Scientist: A proline stands out at this site, in a loop just past a helix. The target is phenylalanine--tRNA ligase subunit alpha from unclassified Alphaproteobacteria, possibly just one domain of it, and the binder is an antibody Fv.

Target: MAELSRDEVAEVLGPVGDSVAAEIIATGVSKADLVAARDRVVRDRKSQTPGPPLKPGAFARVVDILERTHGIWGEAGGSLE

Starting design: VH: QVQLVQSGAEVKKPGSSVKVSCKASGGTSDNLLISWVRQAPGQGLEWMGWIFPILGNKNYAQKFQGRVIITADESSNTAYMELNSLKSEDTAVYYCAKVYRSSSSSGKESIYIALDIWGQGTMVTVSS VL: DIVLTQTPLSLPVSLGDQASISCRSSQSLLHSNGNTYLHWYLQKPGQSPKLLIYKVSNRFSGVPDRFSGSGSGTDFTLKISRVEAEDLGVYFCSQNDLQLPYTFGAGTKLELK

How do they meet?

Colleague: Every structure and binding effect here is a prediction, not an experimental finding. HC and LC mark the binder's heavy and light chains, each numbered sequentially.

That proline is target P15, and HC L33, W50 and Y112 lie against it. In CDR-H2, HC F52, I54 and L55 cover target V12 to G14 and R38. CDR-H3 meets the helix carrying target D7, A10 and E11, while framework residue HC E74 forms a salt bridge with target K46.

Scientist: What happens with HC L33M, K58Y and N59Q, plus LC L100I?

Colleague: That variant is predicted to bind far more weakly than the start. Originally HC L33 rests on target P15 and HC N59 on target A76, while the other two positions have no stable contact. The variant has no reliable pose, so the loss cannot be traced to one mutation.

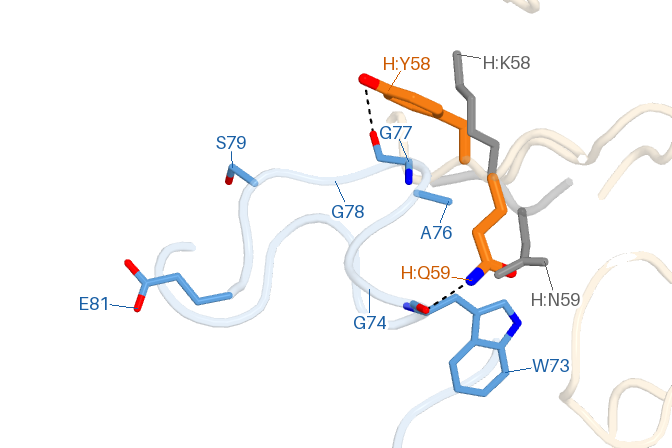
HC K58Y and N59Q near target W73, A76 and S79, with old side chains gray, new ones orange and target residues blue. Dashes in these pictures mark polar contacts in a single prediction; the text goes by what most predictions agree on, which may be fewer bonds.

Scientist: And HC G107D alone, in CDR-H3?

Colleague: Predicted binding is essentially unchanged, so the start remains the incumbent. The glycine grazes target R6, and the aspartate grazes target S5 and D7. The pose shifts and HC N31 gains a hydrogen bond to target R38, with no evident net benefit.

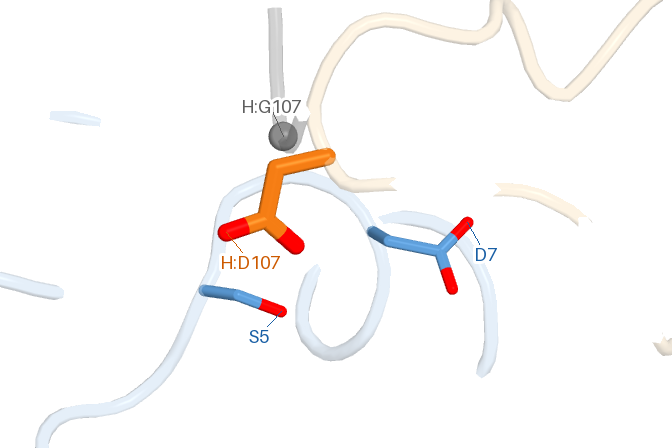
HC G107D beside target S5 and D7, with the old binder overlaid on the new pose.

Scientist: How about HC L55D, N59L and I111H with LC L100Y?

Colleague: It is predicted to bind much more weakly. In the incumbent, HC L55 lies against target L13, R38 and W73, and HC I111 against target D7, A10 and E11. No dependable pose emerges for the variant. Making both side chains polar may spoil that packing, though neither mutation is isolated.

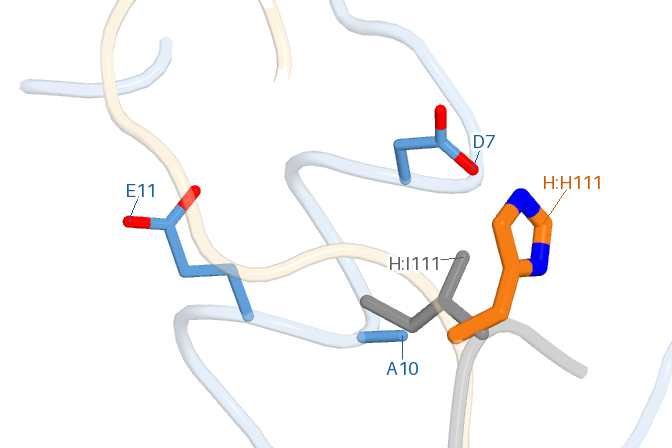
HC I111H near target D7, A10 and E11, overlaid on the earlier pose.

Scientist: What do HC K58H, S104G, E109Q and Y112H do?

Colleague: Much weaker binding is predicted. In the incumbent, HC S104 hydrogen-bonds to target D7, and HC Y112 bonds to the backbone of target A10 while covering G14 and P15. Glycine has no hydroxyl, and histidine has less reach than tyrosine. Either could matter, but the new contacts cannot be placed with confidence.

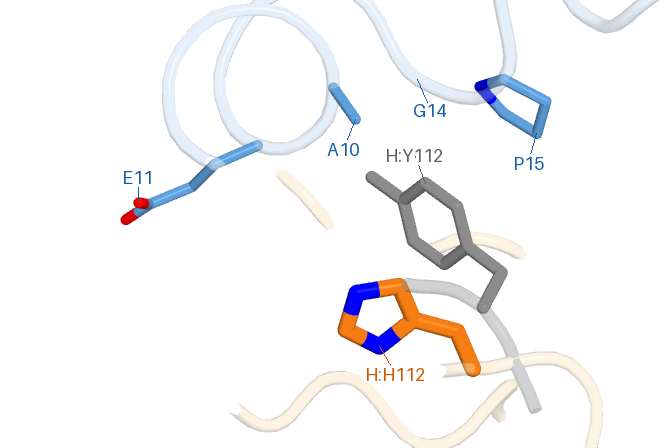
HC Y112H near target A10, E11, G14 and P15, overlaid on the earlier pose.

Scientist: What about HC R101N, E109S and Y112W with LC Q99Y?

Colleague: This variant is predicted to bind more tightly and becomes the incumbent. HC W112 keeps the tyrosine's packing and its hydrogen bond to the target A10 backbone, and also reaches target E11. In CDR-L3, LC Y99 settles against target P15, where the glutamine had no lasting contact. HC 101 and 109 only skim the target before and after.

The pose shifts, and HC N31 gains a hydrogen bond to target R38. More aromatic surface around the proline is a plausible reason for the gain, but all four mutations arrive together and all carry forward.

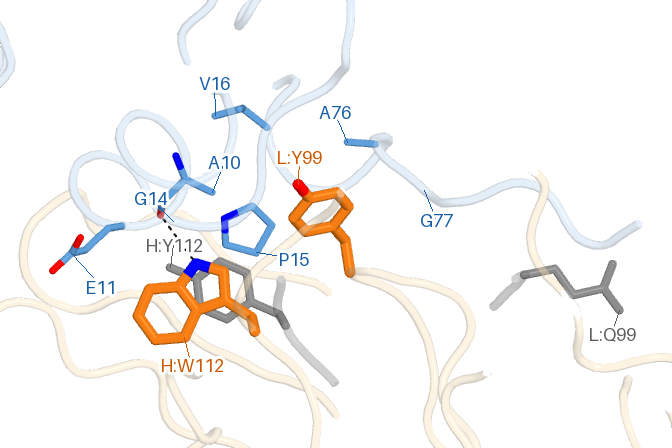
HC Y112W and LC Q99Y with target A10, E11, G14 and P15.

Scientist: How do HC F52M, L55R and S105R with LC S32V compare?

Colleague: They are predicted to make the Fv bind far more weakly. HC F52 covers target V12, L13 and G14 in the incumbent, and HC L55 meets target L13 and R38. The other two positions make no consistent contact. An arginine near target R38 could be repelled, but without a trustworthy pose that is only an inference.

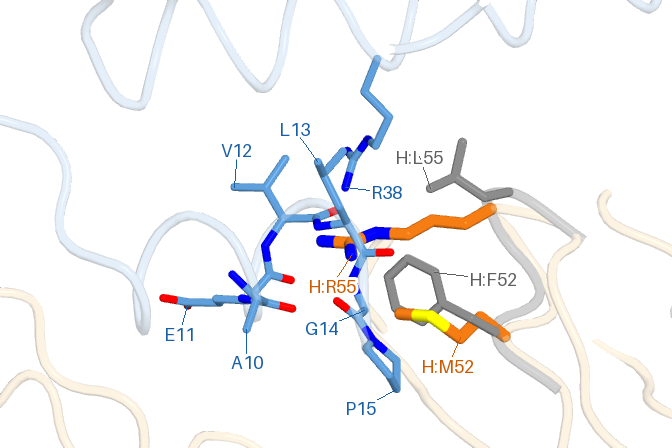
HC L55R and F52M near target V12, L13, G14 and R38, overlaid on the earlier pose.

Scientist: And HC N31H, K58P and W112F with LC H31D?

Colleague: The prediction is much weaker binding, with no settled pose. In the incumbent, HC N31 hydrogen-bonds to target R38 and the E11 backbone, which histidine may not reproduce. Phenylalanine at HC 112 has no side-chain donor for the target A10 backbone, and proline at HC 58 might strain CDR-H2. Their effects cannot be separated.

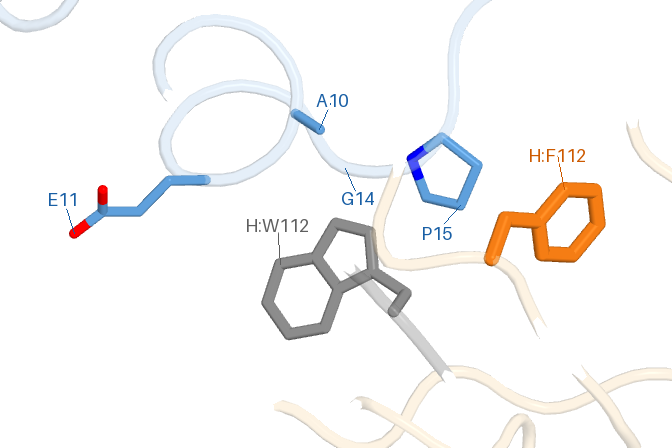
HC W112F with target A10, E11, G14 and P15.

Scientist: What follows from HC F52H and G107R with LC S28M and L100F?

Colleague: This combination is predicted to bind far more weakly. HC H52 only brushes target L13, where phenylalanine covered V12 through G14. In the shifted pose, HC L33 leaves target P15, and HC N31 and I54 lose target R38. New contacts appear, including LC F100 on target P15 and HC I54 on target V42, but they apparently do not compensate.

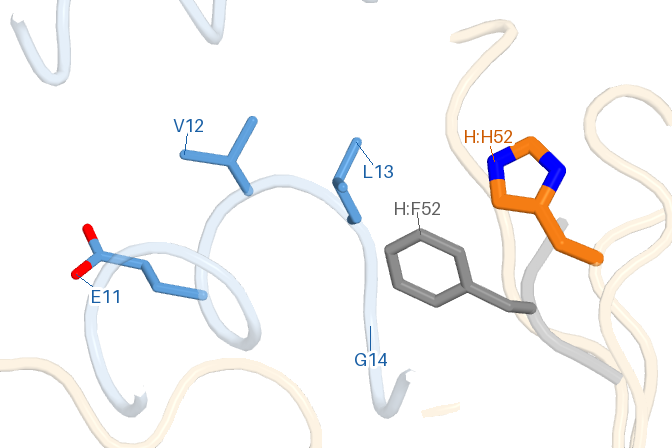
HC F52H with target E11, V12, L13 and G14.

Scientist: What about HC P53I alone, in CDR-H2?

Colleague: It is predicted to bind more tightly and takes over as incumbent. Neither proline nor isoleucine holds a contact with the target, so direct contacts do not explain the gain. Elsewhere, LC Y99 gains packing and a hydrogen bond with target R6, while HC N31 loses its bond to the target E11 backbone. Replacing proline may let the loop settle differently.

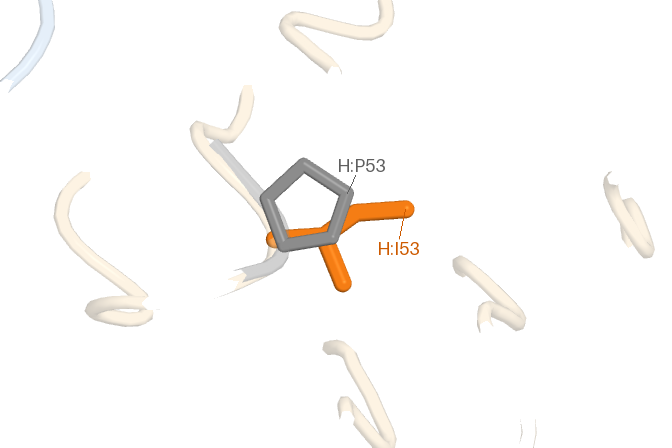
HC P53I, with no target residue near enough to draw.

Scientist: And HC F52L and N101R with LC L100G and P101H?

Colleague: Tighter binding is predicted, and all four pass into the new incumbent. HC 101 returns to arginine and now forms a salt bridge with target E11, which asparagine only grazed. HC L52 keeps target L13 but gives up V12 and G14. LC G100 just brushes target P15, and LC H101 has no stable contact.

As the pose shifts, HC L55 loses target L13, HC I111 loses target E11, and LC Y99 loses its bond to target R6. The salt bridge may outweigh these losses. The same arginine hardly reaches target E11 in the starting design, so its value probably depends on the pose.

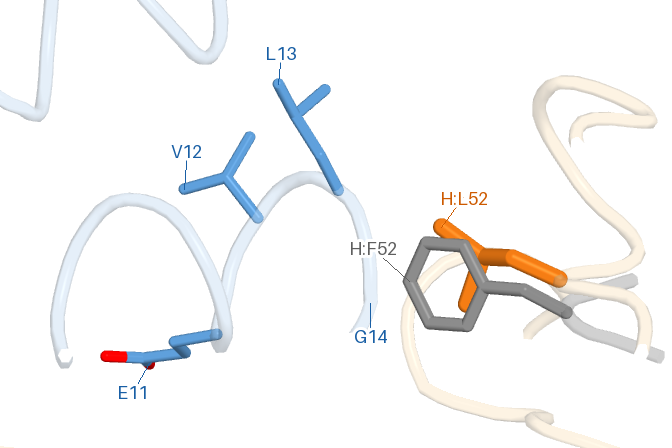
HC F52L with target E11, V12, L13 and G14.

Scientist: How do HC N57D and S109K with LC L98D and Y99N fare?

Colleague: That variant is predicted to bind much more weakly and cannot be placed reliably. In the incumbent, HC N57 hydrogen-bonds to the target L13 backbone, and LC Y99 now lies on target G17 and D18, hydrogen-bonding to the latter. Aspartate lacks asparagine's donor, and asparagine lacks tyrosine's ring and reach, so both attachments may suffer. The other two positions touch only lightly beforehand.

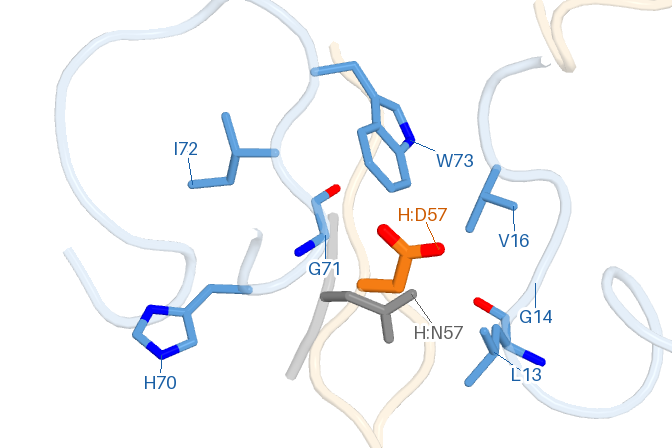
HC N57D near target L13, G14 and G71, overlaid on the earlier pose.

Scientist: What about HC L33V, I54Y and L55D with LC Y99F?

Colleague: Far weaker binding is predicted, in a different pose. The shorter HC V33 no longer holds target P15. HC 54 and 55 both leave target R38, with the tyrosine resting on target H70 and the aspartate skimming T69 and H70. LC F99, lacking the hydroxyl, moves from target G17 and D18 to D7 and A10. So broad a rearrangement singles out no one mutation.

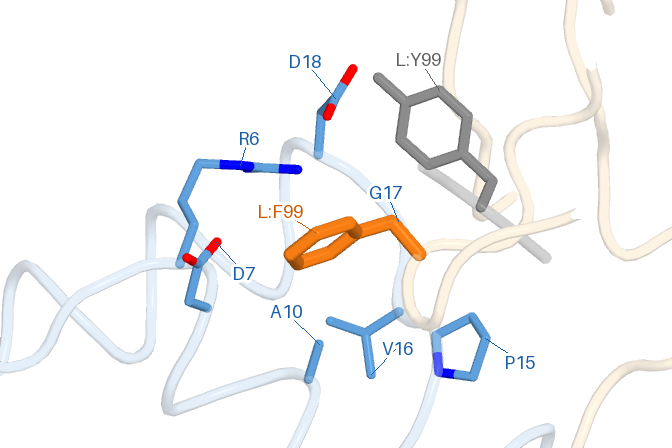
LC Y99F with target D7, A10, G17 and D18.

Scientist: And HC L52D by itself?

Colleague: It is predicted to bind far more weakly, and here the one mutation is responsible. The leucine sits against target L13, whereas aspartate yields no credible pose. A likely reason is the cost of burying a charge against a nonpolar side chain.

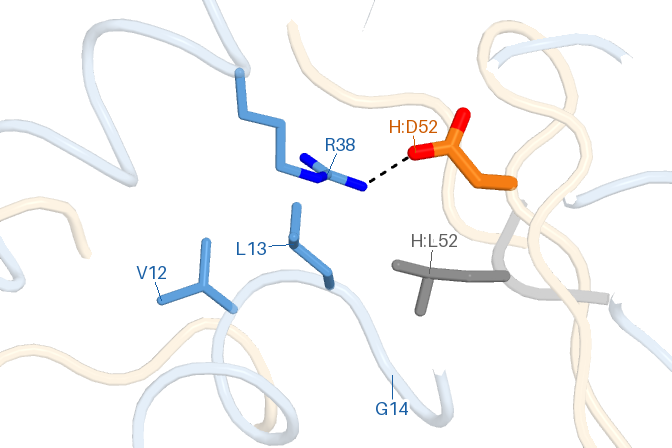
HC L52D with target V12, L13, G14 and R38.

Scientist: What happens with HC W50M, N57Q, S110N and W112R?

Colleague: The Fv is predicted to bind much more weakly, with its placement unresolved. The incumbent sets HC W50 against target P15 and HC W112 across target A10, E11 and G14. Flexible side chains may substitute poorly for those flat rings, and the longer glutamine at HC 57 could misplace the bond to the target L13 backbone.

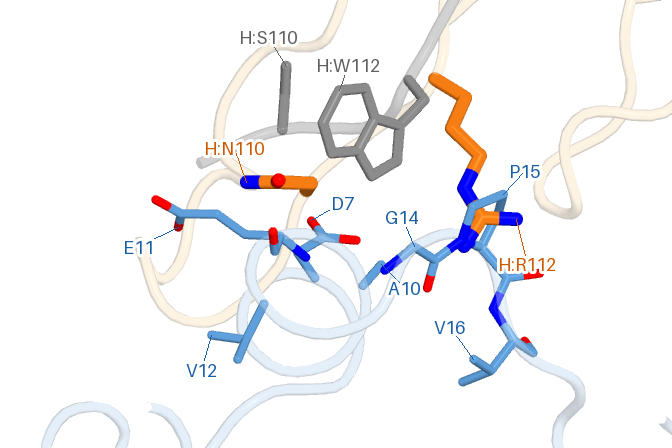
HC W112R and S110N near target D7, A10, E11 and G14, overlaid on the earlier pose.

Scientist: And HC D30Q, W50M, S109N and W112L?

Colleague: Predicted binding is far weaker, and no firm pose emerges. HC D30 forms a salt bridge with target R38 in the incumbent, which neutral glutamine cannot do. Both tryptophan rings also go, along with the side-chain donor to target A10. HC S109 only grazes target D7, E8 and E11, so it seems a less likely cause.

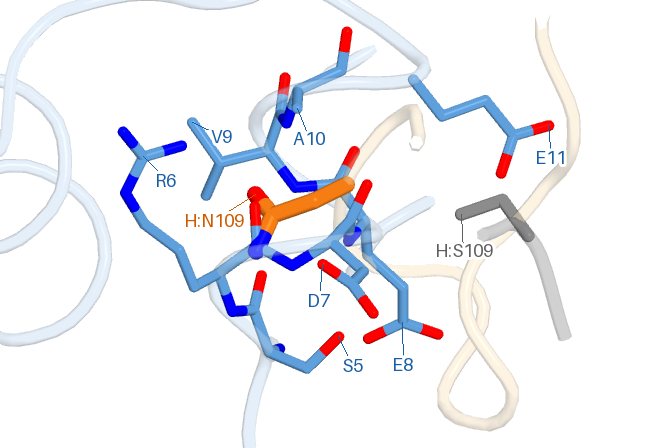
HC S109N near target D7, E8 and E11, overlaid on the earlier pose.

Scientist: Which design is best overall?

Colleague: The one carrying HC F52L, P53I, E109S and Y112W with LC Q99Y, L100G and P101H. It is predicted to bind far more tightly than the start, with a confidently modelled interface.

Final design: VH: QVQLVQSGAEVKKPGSSVKVSCKASGGTSDNLLISWVRQAPGQGLEWMGWILIILGNKNYAQKFQGRVIITADESSNTAYMELNSLKSEDTAVYYCAKVYRSSSSSGKSSIWIALDIWGQGTMVTVSS VL: DIVLTQTPLSLPVSLGDQASISCRSSQSLLHSNGNTYLHWYLQKPGQSPKLLIYKVSNRFSGVPDRFSGSGSGTDFTLKISRVEAEDLGVYFCSQNDLYGHYTFGAGTKLELK

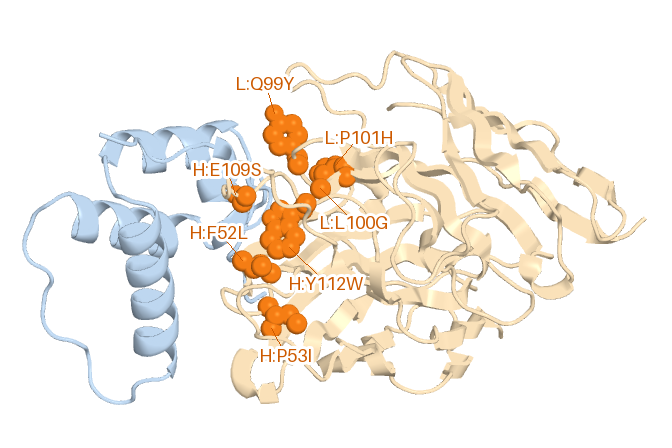
The final complex, with the target pale blue, the binder pale orange and side chains that differ from the start as orange spheres.

Scientist: So what does this target want from a binder?

Colleague: The predictions favor nonpolar and aromatic cover around the proline loop: HC L33 and W50 on target P15, leucine or phenylalanine at HC 52 on target L13, and LC Y99 on target G17 and D18. At HC 112 they favor a large aromatic that can donate a hydrogen bond to the target A10 backbone, with tryptophan in the best design. Isoleucine is preferred to proline at HC 53, apparently indirectly.

HC I54 and L55 lie along target R38, HC N57 bonds to the target L13 backbone, and HC K58 engages target G71, I72 and S79. Charges sit opposite partners: HC D30 with target R38, HC E74 with target K46, and HC R101 with target E11.

The clearest thing to avoid is aspartate at HC 52. The predictions also disfavor a charge at HC 55, losing the ring at HC 50, and histidine, phenylalanine, arginine or leucine at HC 112, though those lessons come only from variants with several mutations at once.